# A nanobody against a Mur ligase C-terminal domain

The target is a Mur ligase C-terminal domain-containing protein from Gammaproteobacteria, possibly just one domain of it. The binding site spans two helices and the strand and loops beside them.

Target sequence: MAAARTGWPQCRLIVVFQPHRYTRTRDCFEDFVQILTQADLLLLTEVYPAGEEPIAGASGKNLSQAIRAHGIIEPIFAITVSELPKLIDHVAQDGDLILILGAGDIGSMAANLPNLLFSCEGTKI

Starting nanobody: EVQLVESGGGLVQPGGSLRLSCTASGMISYILSMGWYRQAPGNQRELAATIKSGGRTNYADSVKGRFTISRDKNTVYLQMNSLKPEDTAVYYCHLLIYNEEEGTEEYWGQGTQVTVSS

Predicted structure:
């Protein structure tokens, strides 16, 4: 977040985040809320479980609701990772910086993005 | 519930201009795009213009350079210049939203008649 702002301070920052593992999401929940509210636009997905069972209060939807409750930004919660390219295509402007975060299947979605977007390139996969 | 209110249609001479407007109201989640489709008698409904929430636009080839779409919050406008008889159609407002529980949802207006005739 901070490095992207420092390197490209004039670009609108779109963050696309897939939390990885329910236990990490639980343990980092408040840190995620604080950090992700710094985006200009936030797209969230459900947690990539990586073999873990769901933990109450530590879902991607729980994180989206907590961020919305802070009142700084209105995240868009994507039901599936497969919806992200369409959502990004609709919300992106020329010159946006897109930061894609996650260790799960969001990576294969990110690899297909060049066919869909033309922007101020700060996206790191 | 979501409602679309269209206005601005009518009868105009060839070469004339019209401005359509459509306002979305109700329980609106996140707007992905708004736009205008048109349907002439005996034809399929076809895209005229769309504007995405990010501001990017898309036009049918038949209207490029003559039609301009714009959006202000929940209202979309279509400025139609240099109108031709082949532009005669019912113009439908189209709304695409994203609902976090249902996914993508679309809504249509009731349609407004545009007639270009001498």
């Amino acid at each position: 977040m901070a490095a992207a702002r420092t390197g490209w301070p004039q670009c609108r920052l779109i963050v696309v985040f897939q939390p990885h593992r329910y236990t990490r999401t639980r343990d980092c929940f408040e840190d995620f809320v604080q950090i992700l509210t710094q985006a200009d636009l936030l797209l969230l997905t459900e947690v990539y479980p990586a073999g873990e069972e769901p933990i109450a209060g530590a879902s991607g939807k729980n994180l989206s609701q907590a961020i919305r409750a802070h009142g700084i930004i209105e995240p868009i919660f994507a039901i599936t990772v497969s919806e992200l390219p369409k959502l990004i295509d609709h919300v992106a402007q020329d010159g946006d910086l897109i930061l894609i975060l996650g260790a799960g299947d969001i990576g294969s979605m990110a690899a297909n993005l060049p066919n869909l977007l033309f922007s101020c390139e700060g996206t790191k996969i | 519930e979501v409602q679309l209110v269209e206005s601005g249609g009518g009868l105009v001479q060839p070469g004339g201009s019209l401005r359509l407007s459509c306002t979305a109201s109700g329980m609106i989640s996140y707007i992905l795009s708004m736009g205008w489709y048109r349907q002439a008698p005996g034809n399929q409904r076809e895209l005229a213009a769309t504007i995405k929430s990010g501001g990017r636009t898309n036009y049918a080839d038949s209207v490029k350079g003559r039609f301009t779409i714009s959006r202000d919050k929940n209202t979309v406008y279509l400025q139609m210049n240099s109108l031709k008889p082949e532009d005669t159609a019912v113009y439908y407002c189209h709304l695409l939203i994203y609902n976090e529980e249902e996914g993508t949802e679309e809504y249509w207006g009731q349609g407004t008649q545009v007639t270009v005739s001498s």

All structures and outcomes here come from computational prediction, and real binding may differ. Numbering runs sequentially along each chain, without an antibody scheme. Every swap is in the binder, and each candidate is compared with the baseline, the best design so far.

At the start, the binder's CDR1 loop rests on target Ile76, Leu87, His90 and Val91, and CDR2 meets target Asp89 and His90. CDR3 stretches from target His90 across Phe77 to Lys61 and Arg68.

## CDR1 and the reach of CDR3

The first candidate combines p.Tyr30Arg, p.Leu96Tyr, p.Glu100Tyr and p.Glu101Asp, and the modelled interface improves. In CDR1, Arg30 keeps its predecessor's contact with target Ile76 and trades Val91 for a hydrogen bond to the Glu74 backbone. In CDR3, Tyr96 reaches target Lys86 as well as His90. Glu100's salt bridge to target Arg68 gives way to Tyr100 lying along Lys61, Gln65 and Arg68, whose long side chains can support a ring. Asp101 loses the bridge to target Lys61 and has no steady partner.

The pose shifts too, and binder Tyr98 loses several contacts, so no single swap can take the credit. All four enter the baseline.

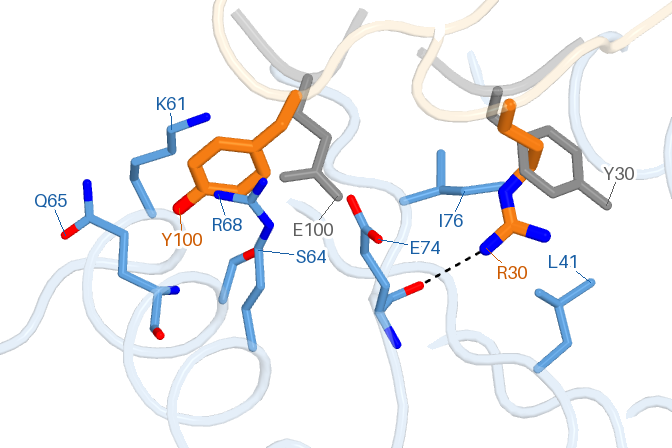
Swaps p.Glu100Tyr and p.Tyr30Arg near target Lys61, Gln65, Arg68, Glu74 and Ile76, with the old binder laid onto the new pose (old side chains gray, new ones orange, target residues blue). Throughout, dashed lines are the polar contacts of just the one model drawn; a bond that most other predictions lack is treated as absent in the text.

## Around target Asp89 and His90

With p.Lys52Arg and p.Ser53Leu in CDR2, the candidate comes out behind in the prediction. Arg52 preserves the lysine's salt bridge to target Asp89. Leu53 touches target Val91 but loses the serine's hydrogen bonds to the His90 backbone, which seems the likelier cost.

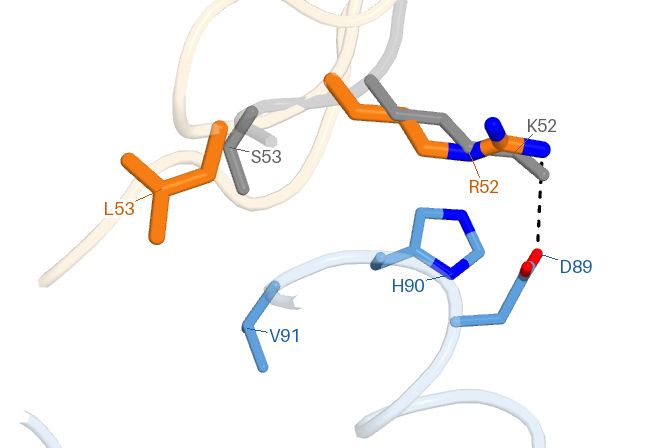
Swaps p.Lys52Arg and p.Ser53Leu beside target Asp89, His90 and Val91.

The pair p.Leu32Phe and p.Arg56Asn is expected to hurt badly. The model cannot place this binder reliably, so only the old contacts offer clues. Leu32 sits against target His90, while Arg56 holds Asp89 by both side chain and backbone. A short, neutral asparagine cannot form that salt bridge, though the bulkier Phe32 may also matter.

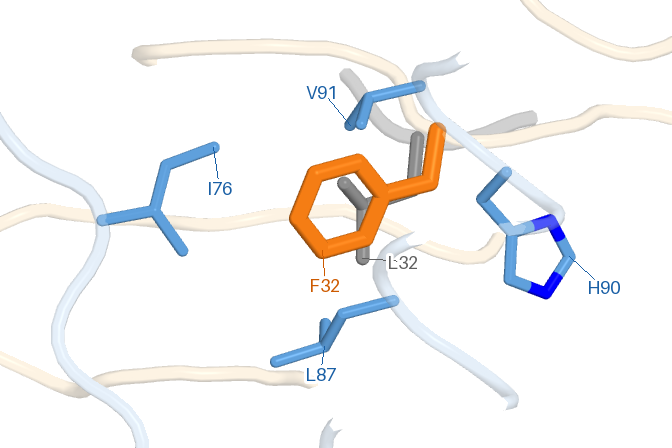
Swap p.Leu32Phe with target Ile76, Leu87, His90 and Val91.

Next come p.Ser53Pro, p.Gly54Leu, p.Tyr96Trp and p.Tyr98Phe, and the modelled interface deteriorates sharply, leaving no dependable pose. In the baseline, Ser53 and Gly54 bond backbone to backbone with target His90. Proline has no amide hydrogen to donate, and leucine cannot bend as freely as glycine. The candidate also enlarges the ring against target Lys86 and removes a hydroxyl near Phe77, so the cause stays open.

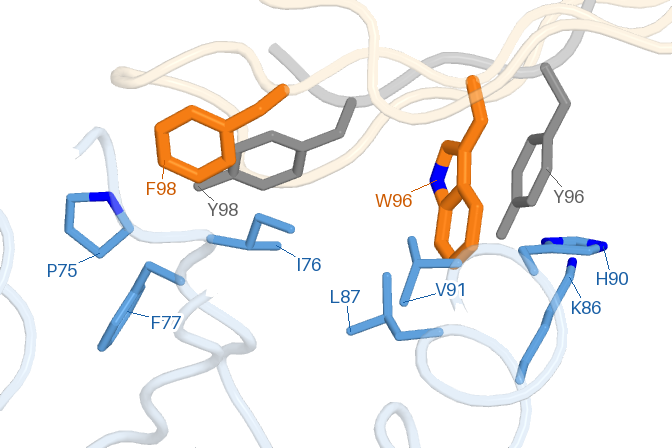
Swaps p.Tyr96Trp and p.Tyr98Phe among target Ile76, Phe77, Lys86, Leu87 and His90.

A candidate carrying p.Gly54Tyr and p.Tyr100Gln is predicted to bind more weakly. Tyr54 finds target Arg12, Val91 and Gln93, but both it and binder Ser53 lose their backbone-to-backbone bonds with His90. Gln100 hydrogen-bonds to target Arg68 yet covers less of that helix than the tyrosine. Either loss could outweigh the new contacts.

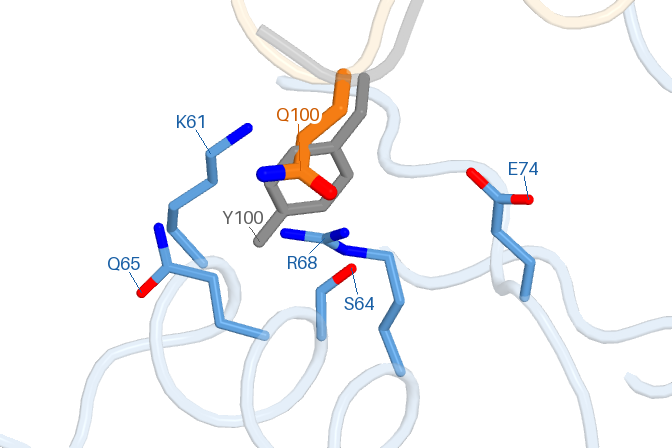
Swap p.Tyr100Gln beside target Lys61, Gln65 and Arg68.

Combining p.Gly54Ala with p.Tyr96Asn puts the design far behind in the prediction. Ala54 adds only a methyl group, yet it touches target Gln93 instead of bonding to His90, suggesting that this turn needs glycine's flexibility. Asn96 merely grazes target His90, where the tyrosine covers both it and Lys86.

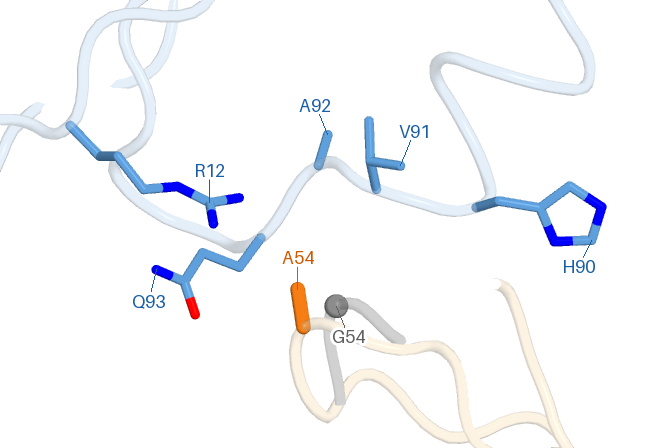
Swap p.Gly54Ala near target His90, Val91 and Gln93.

The swaps p.Ser33Gly and p.Ser53Asp are expected to help. CDR1 position 33 hardly meets target His90 before or after. Asp53 keeps the backbone-to-backbone bond with His90 but drops the serine's additional bond, and binder Arg30 lets go of target Glu74. These contacts do not explain the gain. Both swaps join the baseline.

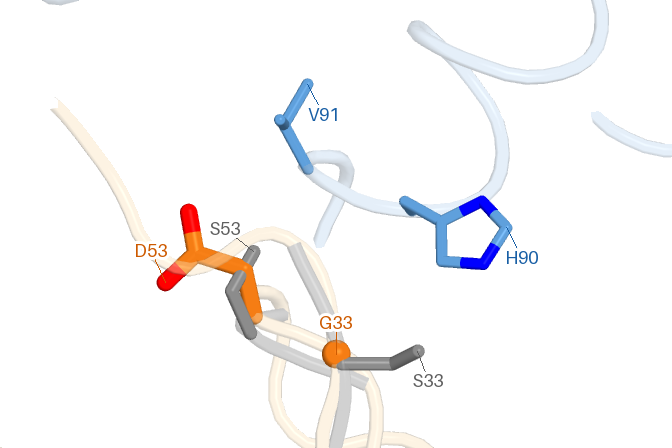
Swaps p.Ser53Asp and p.Ser33Gly beside target His90 and Val91.

## Along the target's Ile76–Phe77 strand

With p.Arg30Leu and p.Tyr98Gln, predicted binding is much weaker and the pose becomes uncertain. Both original residues lean on target Ile76, and Tyr98 also packs against Phe77 and bonds to its backbone. Changing them together may loosen the hold on this strand.

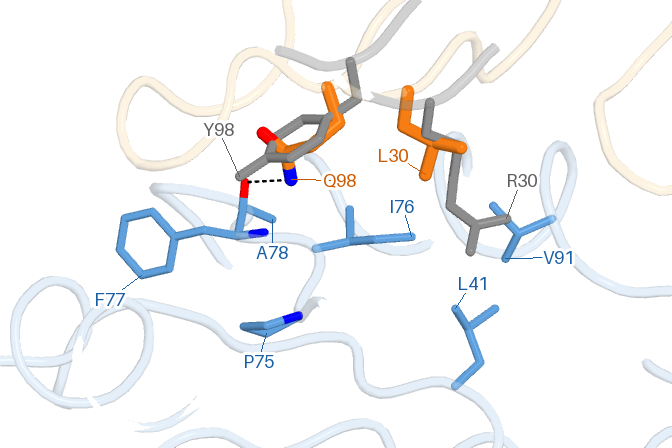
Swaps p.Tyr98Gln and p.Arg30Leu around target Leu41, Ile76, Phe77 and Val91.

The set p.Gly54Tyr, p.Arg56Val, p.Tyr98Lys and p.Tyr100Phe falls well behind in the prediction, again without a trustworthy placement. Valine cannot replace Arg56's bridge to target Asp89, and Tyr54 has already accompanied lost bonds to His90. Lys98 brings charge to a residue lying on hydrophobic target Ile76, while Phe100 lacks the hydroxyl that may supply the bond to Gln65. Their separate effects are unknown.

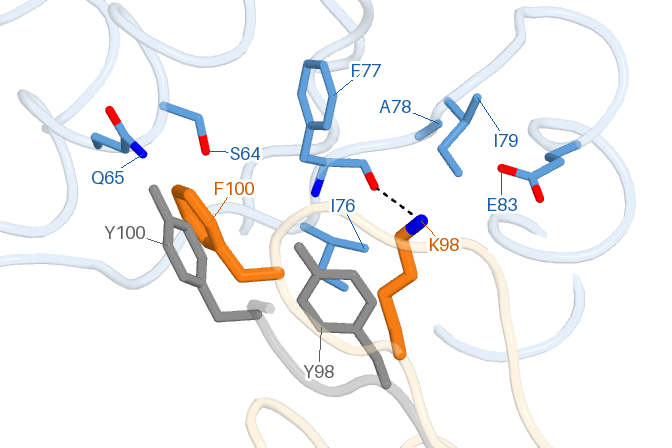
Swaps p.Tyr100Phe and p.Tyr98Lys near target Ser64, Gln65, Ile76 and Phe77.

After p.Asp53Ser and p.Tyr98Gly, the binder is predicted to bind more tightly. Restoring Ser53 recovers the additional bond to target His90. Gly98 scarcely touches target Ile76, but neighbouring binder Asn99 now pairs backbone to backbone with Phe77. Removing the ring may let CDR3 settle against the strand, although neither swap is tested alone.

Elsewhere, binder Arg30 regains target Glu74, and Leu32 leaves His90. Binder Tyr100 exchanges its bonds to target Lys61 and Gln65 for a backbone bond to Ser64. Both swaps are carried forward.

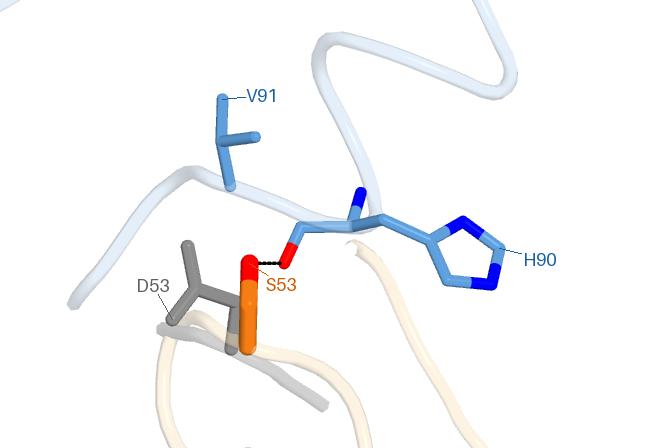
Swap p.Asp53Ser beside target His90 and Val91.

## The CDR2 turn and the flanking helices

Introducing p.Gly54Tyr, p.Asp101Trp, p.Glu102Trp and p.Gly103Thr makes the modelled interface deteriorate severely, with no convincing pose. In the baseline, Asp101 now rests on target Lys61 and hydrogen-bonds to Gln65, while Glu102 and Gly103 only brush the Phe77–Ile79 region. The added bulk may distort CDR3, but replacing Gly54 is an equally plausible cause.

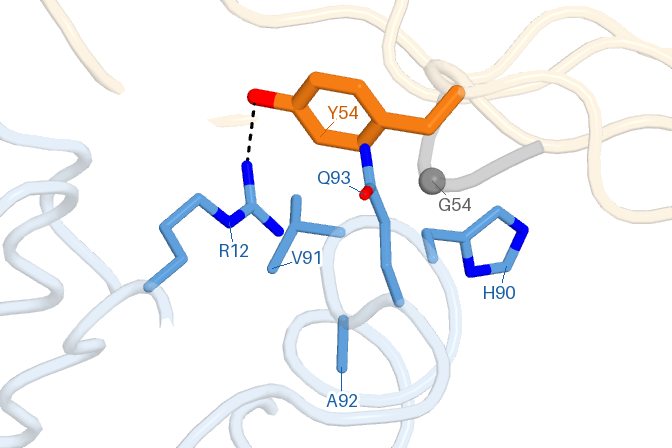
Swap p.Gly54Tyr with target Arg12, His90, Val91 and Gln93.

The combination p.Leu32Phe and p.Arg56Gln is expected to hurt greatly. Phe32 extends the leucine's contact with target Leu87 to Ile76 and Val91, but Gln56 loses Asp89 altogether. Despite small gains elsewhere, the backbone pairing of binder Ser53 and Gly54 with target His90 disappears, as does that of Asn99 with Phe77. More hydrophobic contact apparently cannot compensate, though either swap could be displacing the loops.

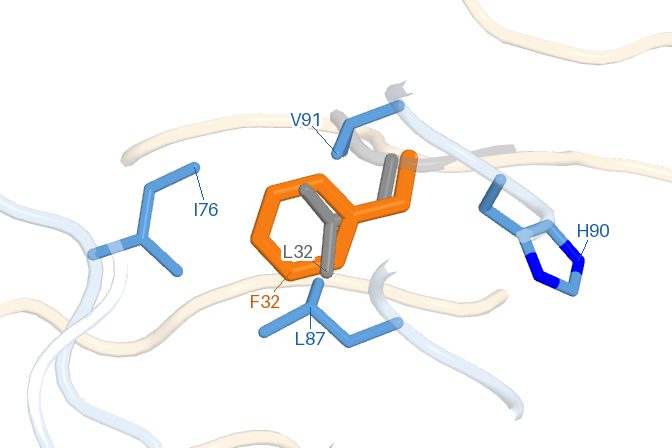
Swap p.Leu32Phe among target Ile76, Leu87, His90 and Val91.

Pairing p.Lys52Arg with p.Ser53Gly gives weaker predicted binding. Arg52 keeps the bridge to target Asp89 and adds a bond to its backbone, whereas Gly53 loses the serine's bonds to His90. As with Leu53, that loss is the natural suspect, but Arg52 is present both times and cannot be cleared.

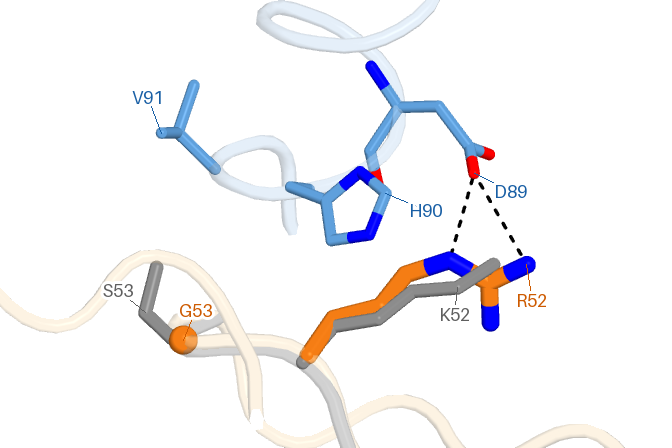
Swaps p.Lys52Arg and p.Ser53Gly beside target Asp89, His90 and Val91.

The candidate with p.Lys52Met, p.Gly54Thr, p.Tyr96Trp and p.Gly103Tyr comes out far behind in the prediction, and its position on the target is unresolved. Methionine removes a charge facing target Asp89, and branched threonine may strain the turn at His90. Larger side chains at binder positions 96 and 103 could also crowd the target helix carrying Glu83 and Lys86.

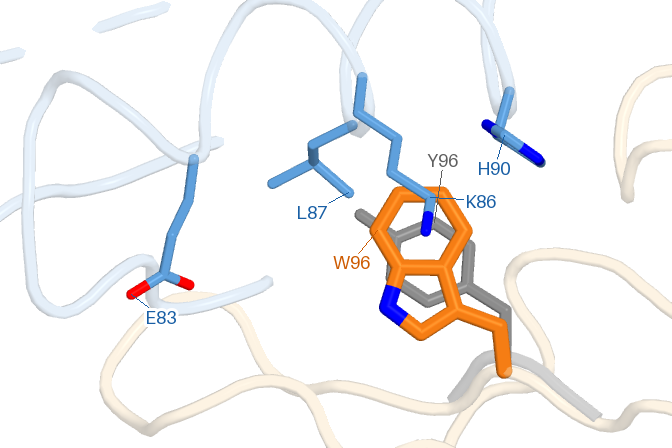
Swap p.Tyr96Trp near target Glu83, Lys86, Leu87 and His90, with the variant laid onto the earlier design's pose.

With p.Arg56Lys, p.Tyr96Ile, p.Tyr100Trp and p.Thr104Trp, the modelled interface deteriorates markedly. Lys56 keeps the salt bridge to target Asp89 but not arginine's backbone bond or packing. Ile96 loses target Lys86 and nearly all contact with His90. Trp100 still lies on target Gln65 and Arg68, while Trp104 gains Lys86 and His90 but gives up threonine's bond to Glu83. Binder Arg30 and Asp101 lose hydrogen bonds too, so the cost may be widely shared.

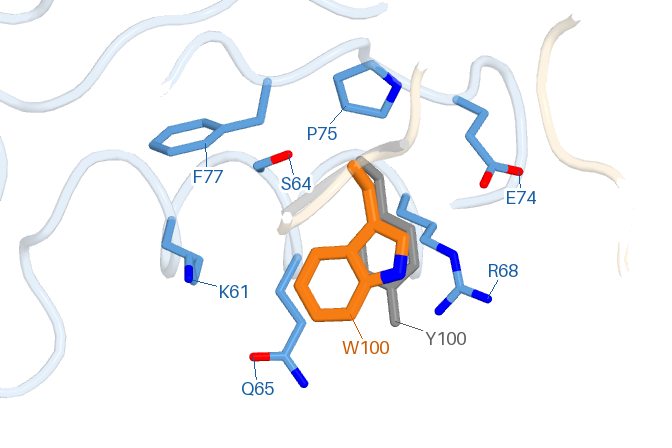
Swap p.Tyr100Trp beside target Ser64, Gln65, Arg68 and Pro75.

## What this target wants from a binder

The best design overall is the baseline established by p.Asp53Ser and p.Tyr98Gly. It comes out far ahead of the start in the prediction, with a confidently modelled interface, and differs from it by p.Tyr30Arg, p.Ser33Gly, p.Leu96Tyr, p.Tyr98Gly, p.Glu100Tyr and p.Glu101Asp.

Its sequence: EVQLVESGGGLVQPGGSLRLSCTASGMISRILGMGWYRQAPGNQRELAATIKSGGRTNYADSVKGRFTISRDKNTVYLQMNSLKPEDTAVYYCHLYIGNYDEGTEEYWGQGTQVTVSS

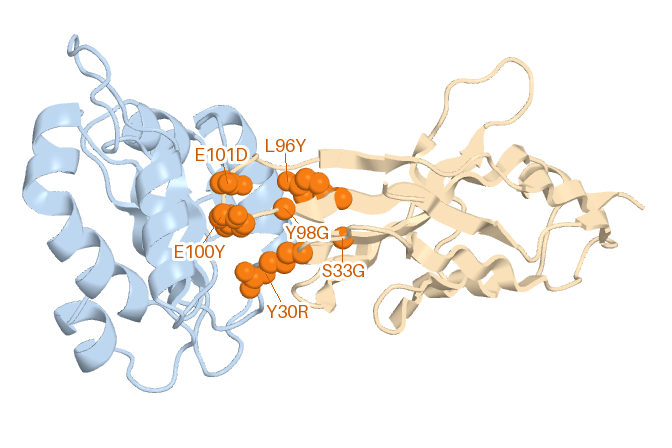
The whole final complex, with the target pale blue, the binder pale orange and side chains that differ from the start as orange spheres.

The predictions favor a CDR2 that grips target Asp89 with positive Lys52 and Arg56 and meets the His90 backbone through a small polar residue at 53 and glycine at 54. In CDR3, they favor tyrosines at 96, against target Lys86 and His90, and at 100, along Gln65 and Arg68. Between these, flexible Gly98 accompanies backbone pairing of Asn99 with target Phe77.

Supporting contacts come from binder Arg30 at target Glu74 and Ile76, Leu32 at Leu87, Asp101 at Gln65, Thr104 at Glu83, and Glu106 in a salt bridge with Lys86.

Because swaps always come in groups, these preferences remain inferences. The predictions argue against replacing Gly54, Arg56 or Tyr96, and against adding bulk at the expense of backbone hydrogen bonds to target His90 and Phe77.